Mutating an antibody against a hydrogenase chaperone

The target is a HypC/HybG/HupF family hydrogenase formation chaperone from Spartinivicinus: MCLGIPAKIIAITDLANSLALAETAGVQRQVSVAMLTLKGKTIESLVGEWVLLHVGFAMALINQEEADRALDLLAQMDPDSQ

Starting Fv, with VH and VL each numbered sequentially: VH: QVQLQESGPGLVKPSETLSLTCTVSGGSISNAKAQWGWIRQPPGKGLEWIGSIYASGTTYYNPSLKSRVTISVDTSKNQFSLKMNSMTAADTAVYYCARAQIYIDKEKGGQVSPAIAYWGQGTLVTVSS VL: QSALTQPPSVSGAPGQRVAISCTGSSAFSLGDSAVHWYQQLPRTAPKLLIYGNSNRPSGVPDRFSGSQSGTSASLVITGLQPEDEADYFCQSRDSSVGATVFGTGTKVTVL

A model of the two together, with the target as the first chain:
Amino acid sequence: MCLGIPAKIIAITDLANSLALAETAGVQRQVSVAMLTLKGKTIESLVGEWVLLHVGFAMALINQEEADRALDLLAQMDPDSQ
Amino acid sequence: QVQLQESGPGLVKPSETLSLTCTVSGGSISNAKAQWGWIRQPPGKGLEWIGSIYASGTTYYNPSLKSRVTISVDTSKNQFSLKMNSMTAADTAVYYCARAQIYIDKEKGGQVSPAIAYWGQGTLVTVSS
Amino acid sequence: QSALTQPPSVSGAPGQRVAISCTGSSAFSLGDSAVHWYQQLPRTAPKLLIYGNSNRPSGVPDRFSGSQSGTSASLVITGLQPEDEADYFCQSRDSSVGATVFGTGTKVTVL
Repeated sequence: MCLGIPAKIIAITDLANSLALAETAGVQRQVSVAMLTLKGKTIESLVGEWVLLHVGFAMALINQEEADRALDLLAQMDPDSQ
Repeated sequence: QVQLQESGPGLVKPSETLSLTCTVSGGSISNAKAQWGWIRQPPGKGLEWIGSIYASGTTYYNPSLKSRVTISVDTSKNQFSLKMNSMTAADTAVYYCARAQIYIDKEKGGQVSPAIAYWGQGTLVTVSS
Repeated sequence: QSALTQPPSVSGAPGQRVAISCTGSSAFSLGDSAVHWYQQLPRTAPKLLIYGNSNRPSGVPDRFSGSQSGTSASLVITGLQPEDEADYFCQSRDSSVGATVFGTGTKVTVL
């Protein structure tokens, strides 16, 4: 079982190719949002939203509580990061 | 061509708040690939980053300054601003507003490192009684 | 705030080669983050000279080149010209806090 890495979408860097800037714990990376099911949302509306990343792809939208829980789990896996 | 112009007072009294505005022309502050920033340079000294903001409102601050700095965006005016509280003589500097373009390093997993491609001409702020 | 270390000054005669180093400190080590370089002519704002370690923006002469290896970055000016007399700053990003970090600056003097 693979734990998704929570990240916040900071910007859409390439709308045509569904690429966004995402941040996890200060590290910013370009990721693909092409695999998300948006359910009536535009890609631009992802800015400010949390996602779960797997190998550079956003796999799911999550809410703030889910993001906080995922970040807490990651912190438990690396006790020096607290 | 994107141009940036700082505006605000050139003289601030000790303990008071500095308020600067950067007006962006030739481009939109809502550009998704841009990060907007403030950098200062004391006379004869080096560059110090103050903070940066994306149009989304997400902000980053220099840890040594963050307790007294606020950066904000006003998209309706195509402007972003800096407020810095509790000014002292040590804060006397030329203040630059800036636009960074994101640089994406494909060989490092798409890691982003903004490069400051556009600088305002700078405004001297003197803190004196 | 941490800074990247640069020599305070370097000098050369016209046509010569000068190199400017940029290294981390005990508080911040150059790592995977790209290094950018800025030229600041007297009484002007800085201008982007090199980005992403080695890329030149349009209009920057090819006598300017940059590189990064391990914990160090370097800016090289070949064929030094009088107009290259300026301050030069490296810059990188501390990803752990999203902070921009500038180098201490190097004054290039053309003899």

All structures and binding outcomes here are computed, not measured.

1. Q: The starting design, our initial template, has no reliable pose to read contacts from. How does mutating VH tyrosines 54 and 60, both in CDR-H2, to tryptophan affect predicted binding strength? A: It decreases, so the template stays. The variant also lacks a reliable pose, leaving no contacts to explain why.

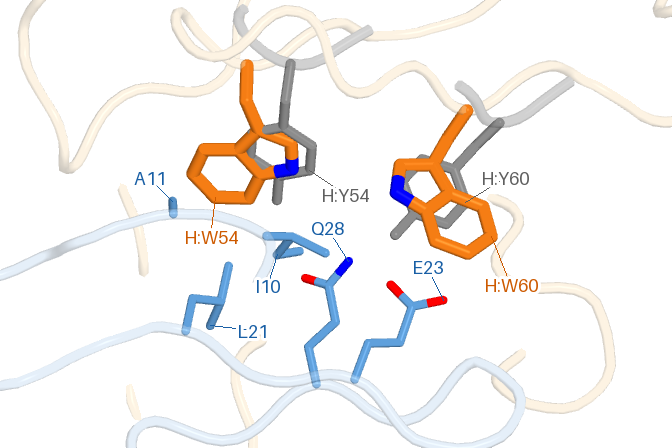
VH Tyr54 and Tyr60 to tryptophan near target Ile10 and Glu23, with old side chains gray, new ones orange and target residues blue. In every panel, a dashed line is a polar contact in that particular model; only those that persist from model to model count as bonds in the text.

2. Q: Does mutating VL glycine 98 to arginine and threonine 100 to glutamine, CDR-L3 positions with no established contacts, help or harm predicted binding? A: It helps, and this variant becomes the template. A pose emerges with VL Arg98 against target Gly26, while VL Gln100 makes no lasting contact. Arginine's reach may matter, though neither mutation is tested alone.

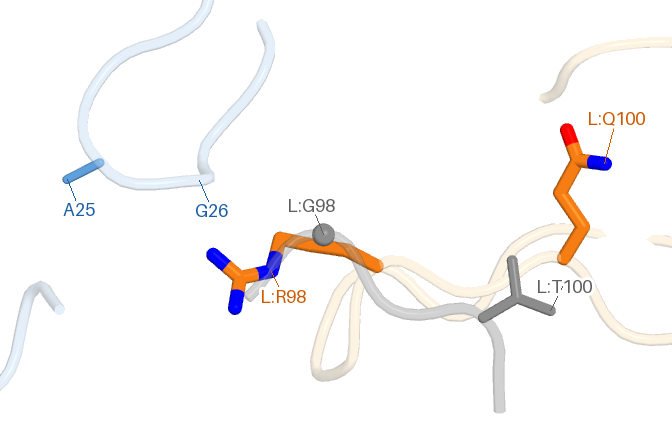
VL Gly98 to arginine and Thr100 to glutamine, with target Ala25 and Gly26.

3. Q: VH Thr58 rests on target Ile10, and VH Val112, in CDR-H3, on target Leu21. How do threonine 58 to glutamate and valine 112 to tryptophan alter the modelled interaction? A: It is greatly diminished, and the template stands. The pose becomes uncertain. A charge or a bulky ring may fit these hydrophobic contacts poorly.

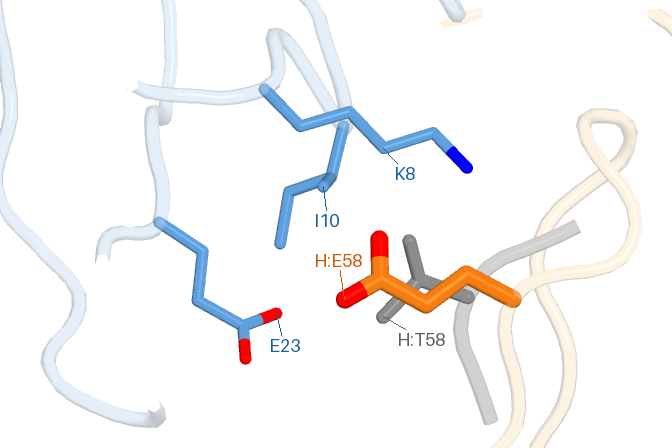
VH Thr58 to glutamate, overlaid on the template's pose, with target Lys8, Ile10 and Glu23.

4. Q: In CDR-H1, VH Ala32 and Lys33 touch target Ile12, with Ala32 also hydrogen-bonding to it backbone to backbone. With alanine 32 to leucine and lysine 33 to serine, is binding predicted to drop? A: No, it rises sharply, giving a new template. VH Leu32 keeps those contacts and reaches target Glu44 and Val47, while VH Ser33 hydrogen-bonds to the target's Ile12 backbone. Together they probably anchor the loop to this strand. Elsewhere, VL Arg93 gains a salt bridge to target Glu23, though some packing on target Ile10 and Thr13 goes.

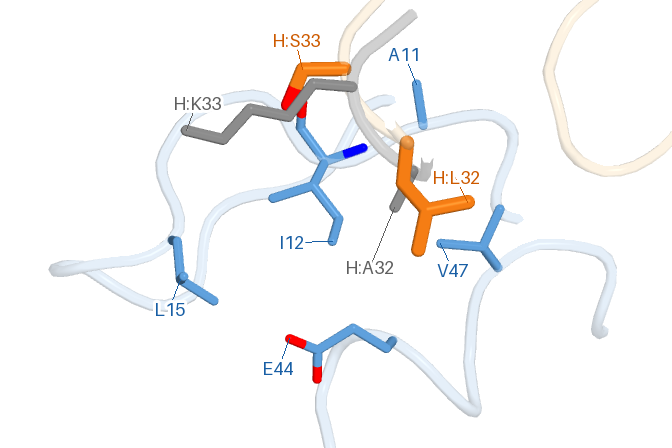
VH Ala32 to leucine and Lys33 to serine, with target Ile12, Glu44 and Val47.

5. Q: VH Tyr54 lies against target Ile10 and Ala11, and VH Gly110 grazes target Gln28 to Gln30. What do tyrosine 54 to glycine and glycine 110 to leucine do to predicted binding strength? A: It falls steeply, so the template remains. No dependable pose is found. Removing the ring probably sacrifices hydrophobic packing, and leucine may crowd CDR-H3.

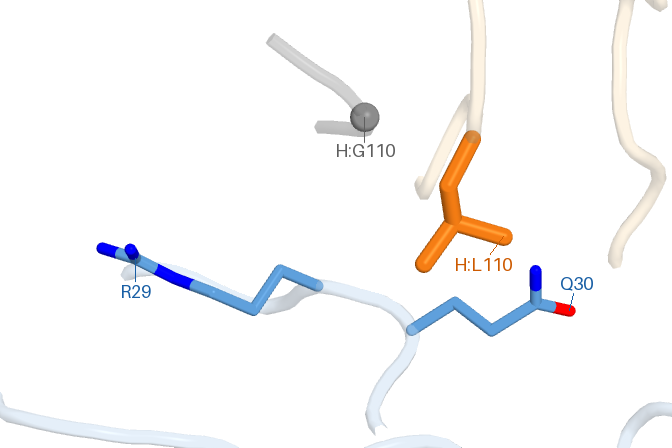
VH Gly110 to leucine, overlaid on the template's pose, with target Arg29 and Gln30.

6. Q: VH Tyr60 hydrogen-bonds to target Glu23 and Gln28. VL Arg93 salt-bridges that glutamate, bonds to the target's Gly26 backbone and touches Gln28. Do tyrosine 60 to proline and arginine 93 to lysine help or harm predicted binding? A: They harm it badly, and both are dropped. VH Pro60 has no steady contact, and VL Lys93 only hydrogen-bonds to target Gln28. Both links to Glu23 vanish, suggesting that keeping a positive charge is not enough to preserve this network.

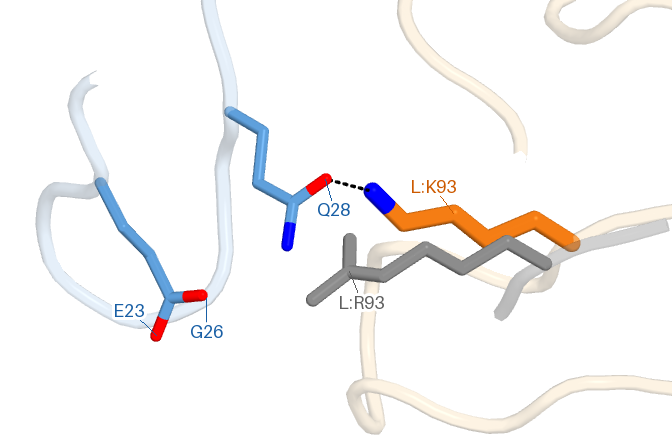
VL Arg93 to lysine, with target Glu23, Gly26 and Gln28.

7. Q: VH Leu32 sits against target Ile12, Glu44 and Val47, and VH Tyr60 bonds to target Glu23 and Gln28. How do leucine 32 to isoleucine and tyrosine 60 to asparagine alter the modelled interaction? A: It is much weaker, and the template stays. Isoleucine keeps leucine's contacts, but asparagine merely brushes target Gln28, and VL Arg93 loses its salt bridge. The missing tyrosine is the likelier cause, since asparagine seems too short to replace it.

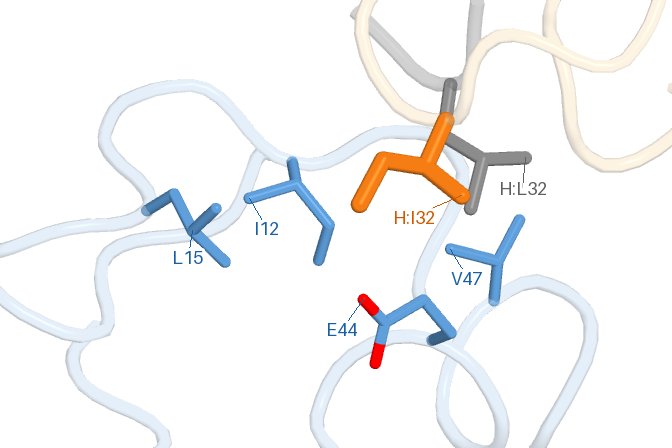
VH Leu32 to isoleucine, with target Ile12, Glu44 and Val47.

8. Q: VH Ser33 bonds to the target's Ile12 backbone, and VH Tyr54 covers target Ile10 and Ala11. Given serine 33 to aspartate and tyrosine 54 to arginine, is binding predicted to drop? A: Yes, heavily, so neither is kept. The pose is unresolved. Aspartate normally cannot donate a hydrogen bond as serine can, and arginine may bring charge to a nonpolar patch.

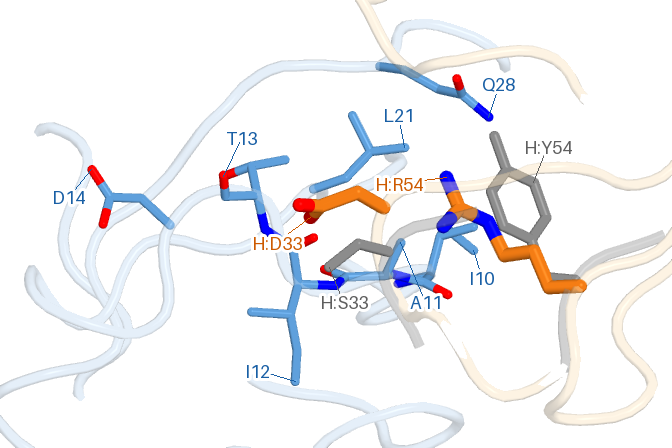
VH Ser33 to aspartate and Tyr54 to arginine, overlaid on the template's pose, with target Ile10, Ala11 and Ile12.

9. Q: VH Leu32 and Tyr54 together cover target Ile10 to Ile12. What is the impact of leucine 32 to histidine and tyrosine 54 to valine on predicted binding strength? A: It decreases greatly, and the template holds. No convincing pose forms. Histidine may be too polar here, and valine too small.

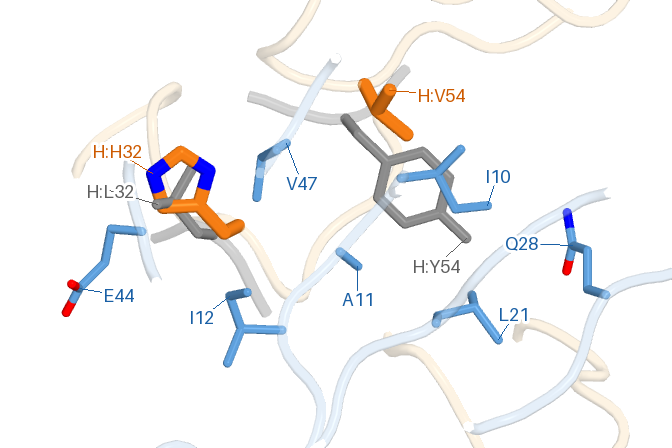
VH Leu32 to histidine and Tyr54 to valine, with target Ile10, Ile12 and Val47.

10. Q: VH Val112 touches target Leu21, Gln28 and Arg29 and pairs with the Gln28 backbone, while VH Tyr54 rests on target Ile10 and Ala11. Do tyrosine 54 to arginine and valine 112 to threonine help or harm predicted binding? A: They do severe harm and are discarded. The pose is unreliable. Threonine keeps valine's shape but adds polarity beside target Leu21, although the arginine alone could explain the loss.

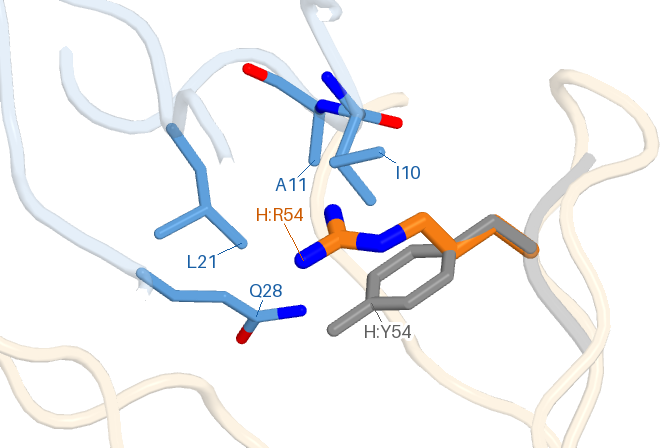
VH Tyr54 to arginine, overlaid on the template's pose, with target Ile10, Ala11 and Leu21.

11. Q: VH Tyr54 contacts target Ile10 and Ala11, and VH Tyr60 target Glu23 and Gln28. How do tyrosine 54 to methionine and tyrosine 60 to glutamine alter the modelled interaction? A: It is sharply diminished, leaving the template in place. No clear pose survives. Methionine is hydrophobic and glutamine can hydrogen-bond, but these flexible chains may be poor substitutes for rigid rings.

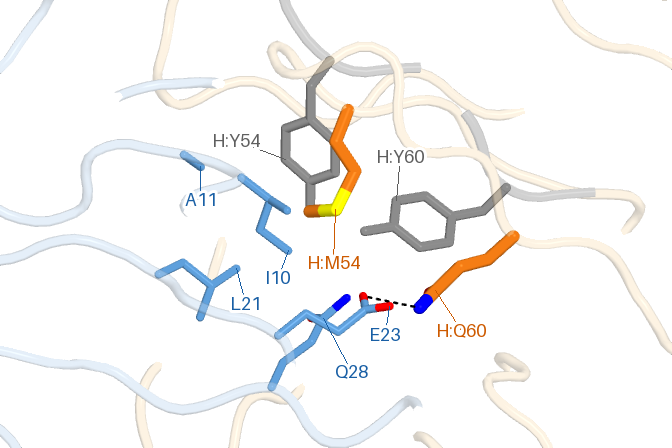
VH Tyr54 to methionine and Tyr60 to glutamine, with target Ile10, Glu23 and Gln28.

12. Q: VH Leu32 nestles against target Ile12 and Val47, while VH Gly110 skims target Gln28 to Gln30. With leucine 32 and glycine 110 both mutated to tryptophan, is binding predicted to drop? A: Yes, steeply, and the template stays. The model finds no trustworthy pose, perhaps because one or both sites lack room for so large a ring.

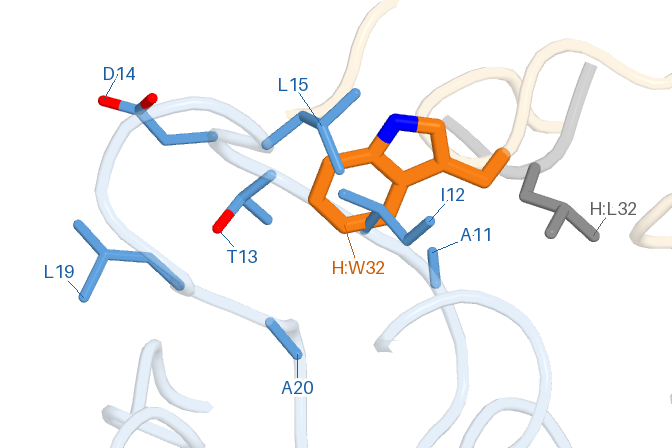
VH Leu32 to tryptophan, overlaid on the template's pose, with target Ile12, Leu15 and Leu19.

13. Q: VH Leu32 meets target Ile12, Glu44 and Val47, and VH Tyr54 target Ile10 and Ala11. How do leucine 32 to arginine and tyrosine 54 to valine affect predicted binding strength? A: It falls greatly, so the template continues. The pose is again uncertain. Arginine could in principle pair with Glu44, but its hydrophobic neighbours, or the lost tyrosine, may outweigh that.

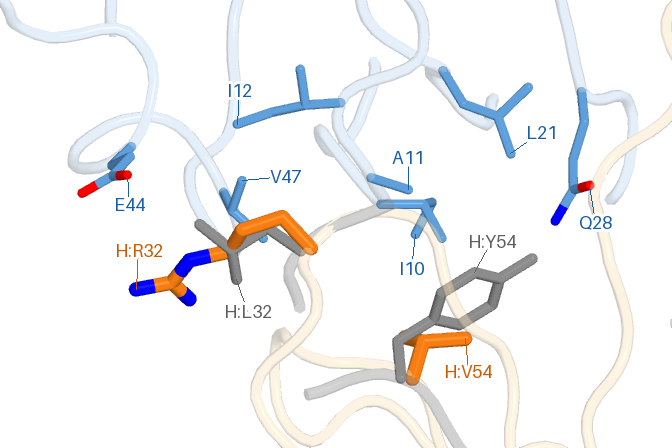
VH Leu32 to arginine and Tyr54 to valine, with target Ile10, Ile12 and Glu44.

14. Q: In CDR-H3, VH Ile102 touches target Thr13 and Leu21, and VH Glu107 has no regular partner. Do isoleucine 102 to leucine and glutamate 107 to aspartate help or harm predicted binding? A: They help, making a new template. VH Leu102 touches only target Leu21, and VH Asp107 still has no partner. However, VH Lys108 gains a backbone hydrogen bond to target Arg29, and VH Val112 reaches target Gln30, so the loop may be seated better.

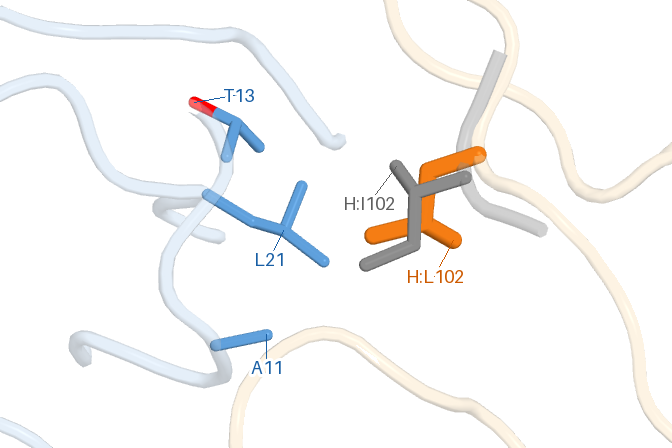
VH Ile102 to leucine, with target Ala11, Thr13 and Leu21.

15. Q: VH Gly110 now pairs with the backbone of target Gln30, and VL Ser95 touches target Val27. How do glycine 110 to asparagine and serine 95 to aspartate alter the modelled interaction? A: It is essentially unaltered, so the template is retained. Asparagine keeps the backbone bond and packs against Gln30, while aspartate touches target Gly26 and Val27. Both sites apparently tolerate a small polar side chain.

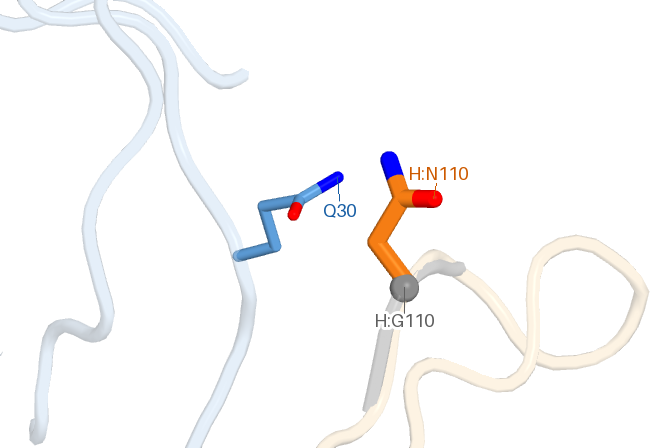
VH Gly110 to asparagine, with target Gln30.

16. Q: VH Leu102 rests on target Leu21, and VL Arg93 engages target Glu23, Gly26 and Gln28. With leucine 102 to lysine and arginine 93 to threonine, is binding predicted to drop? A: Yes, by a wide margin, and neither is kept. Lysine touches target Thr13 and Leu21, but threonine holds no steady contact and the pose shifts. Losing the salt bridge probably matters, and a charge beside Leu21 may add to the cost.

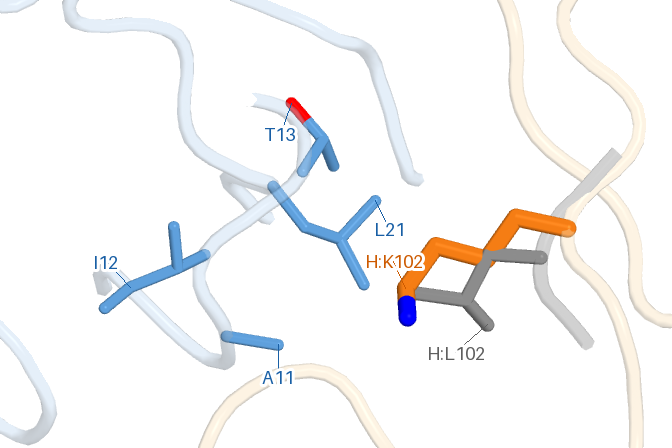
VH Leu102 to lysine, with target Thr13 and Leu21.

17. Q: VH Tyr54 covers target Ile10, Ala11 and Leu21, and VH Tyr60 bonds to target Glu23 and Gln28. What do tyrosine 54 to isoleucine and tyrosine 60 to histidine do to predicted binding strength? A: It decreases greatly, and the template stands. No firm pose emerges. Isoleucine lacks tyrosine's flat face, and histidine may not reach both hydrogen-bond partners.

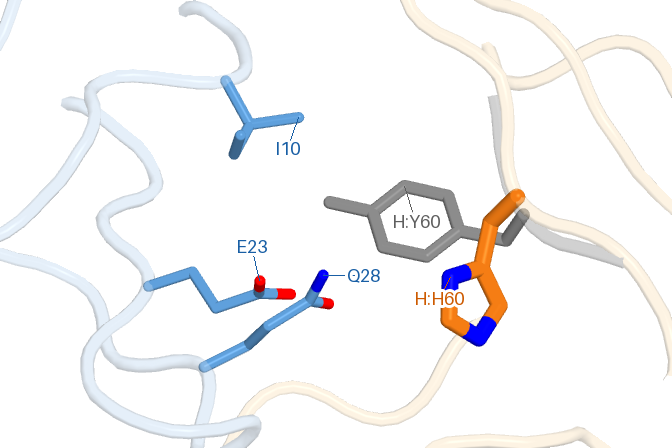
VH Tyr60 to histidine, overlaid on the template's pose, with target Ile10, Glu23 and Gln28.

The best design is variant 14, which also carries the mutations of variants 2 and 4. It has a confidently modelled interface and far better predicted binding than the start.

Its sequence is: VH: QVQLQESGPGLVKPSETLSLTCTVSGGSISNLSAQWGWIRQPPGKGLEWIGSIYASGTTYYNPSLKSRVTISVDTSKNQFSLKMNSMTAADTAVYYCARAQLYIDKDKGGQVSPAIAYWGQGTLVTVSS VL: QSALTQPPSVSGAPGQRVAISCTGSSAFSLGDSAVHWYQQLPRTAPKLLIYGNSNRPSGVPDRFSGSQSGTSASLVITGLQPEDEADYFCQSRDSSVRAQVFGTGTKVTVL

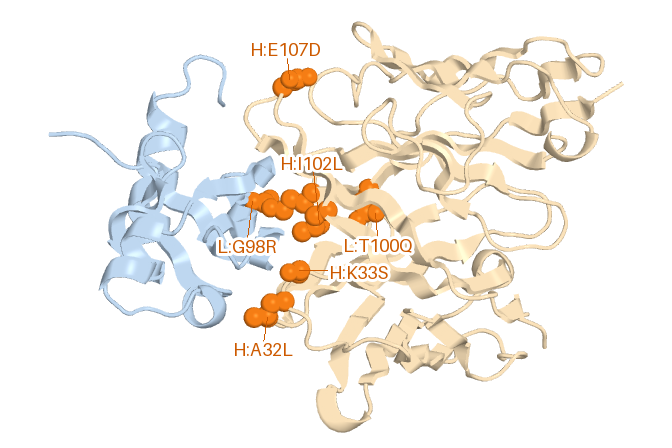
The final complex, with the target pale blue, the binder pale orange and side chains that differ from the start as orange spheres.

The predictions favor hydrophobic cover for the target's strands: VH Leu32 on Ile12 and Val47, VH Tyr54 on Ile10, Ala11 and Leu21, and VH Leu102 and Val112 on Leu21. They favor hydrogen bonds to the target's backbone, from VH Leu32 and a small Ser33 at Ile12, and from CDR-H3 along Gln28 to Gln30. Around target Glu23, they favor long hydrogen-bond donors: VH Tyr60, plus VL Arg93 and Arg98, which both form salt bridges to it in the final model.

They disfavor replacing either CDR-H2 tyrosine or VL Arg93, placing charge on the hydrophobic contacts, and putting very bulky side chains at VH 32, 110 or 112. Because every variant changes two residues, these preferences for individual positions remain inferences.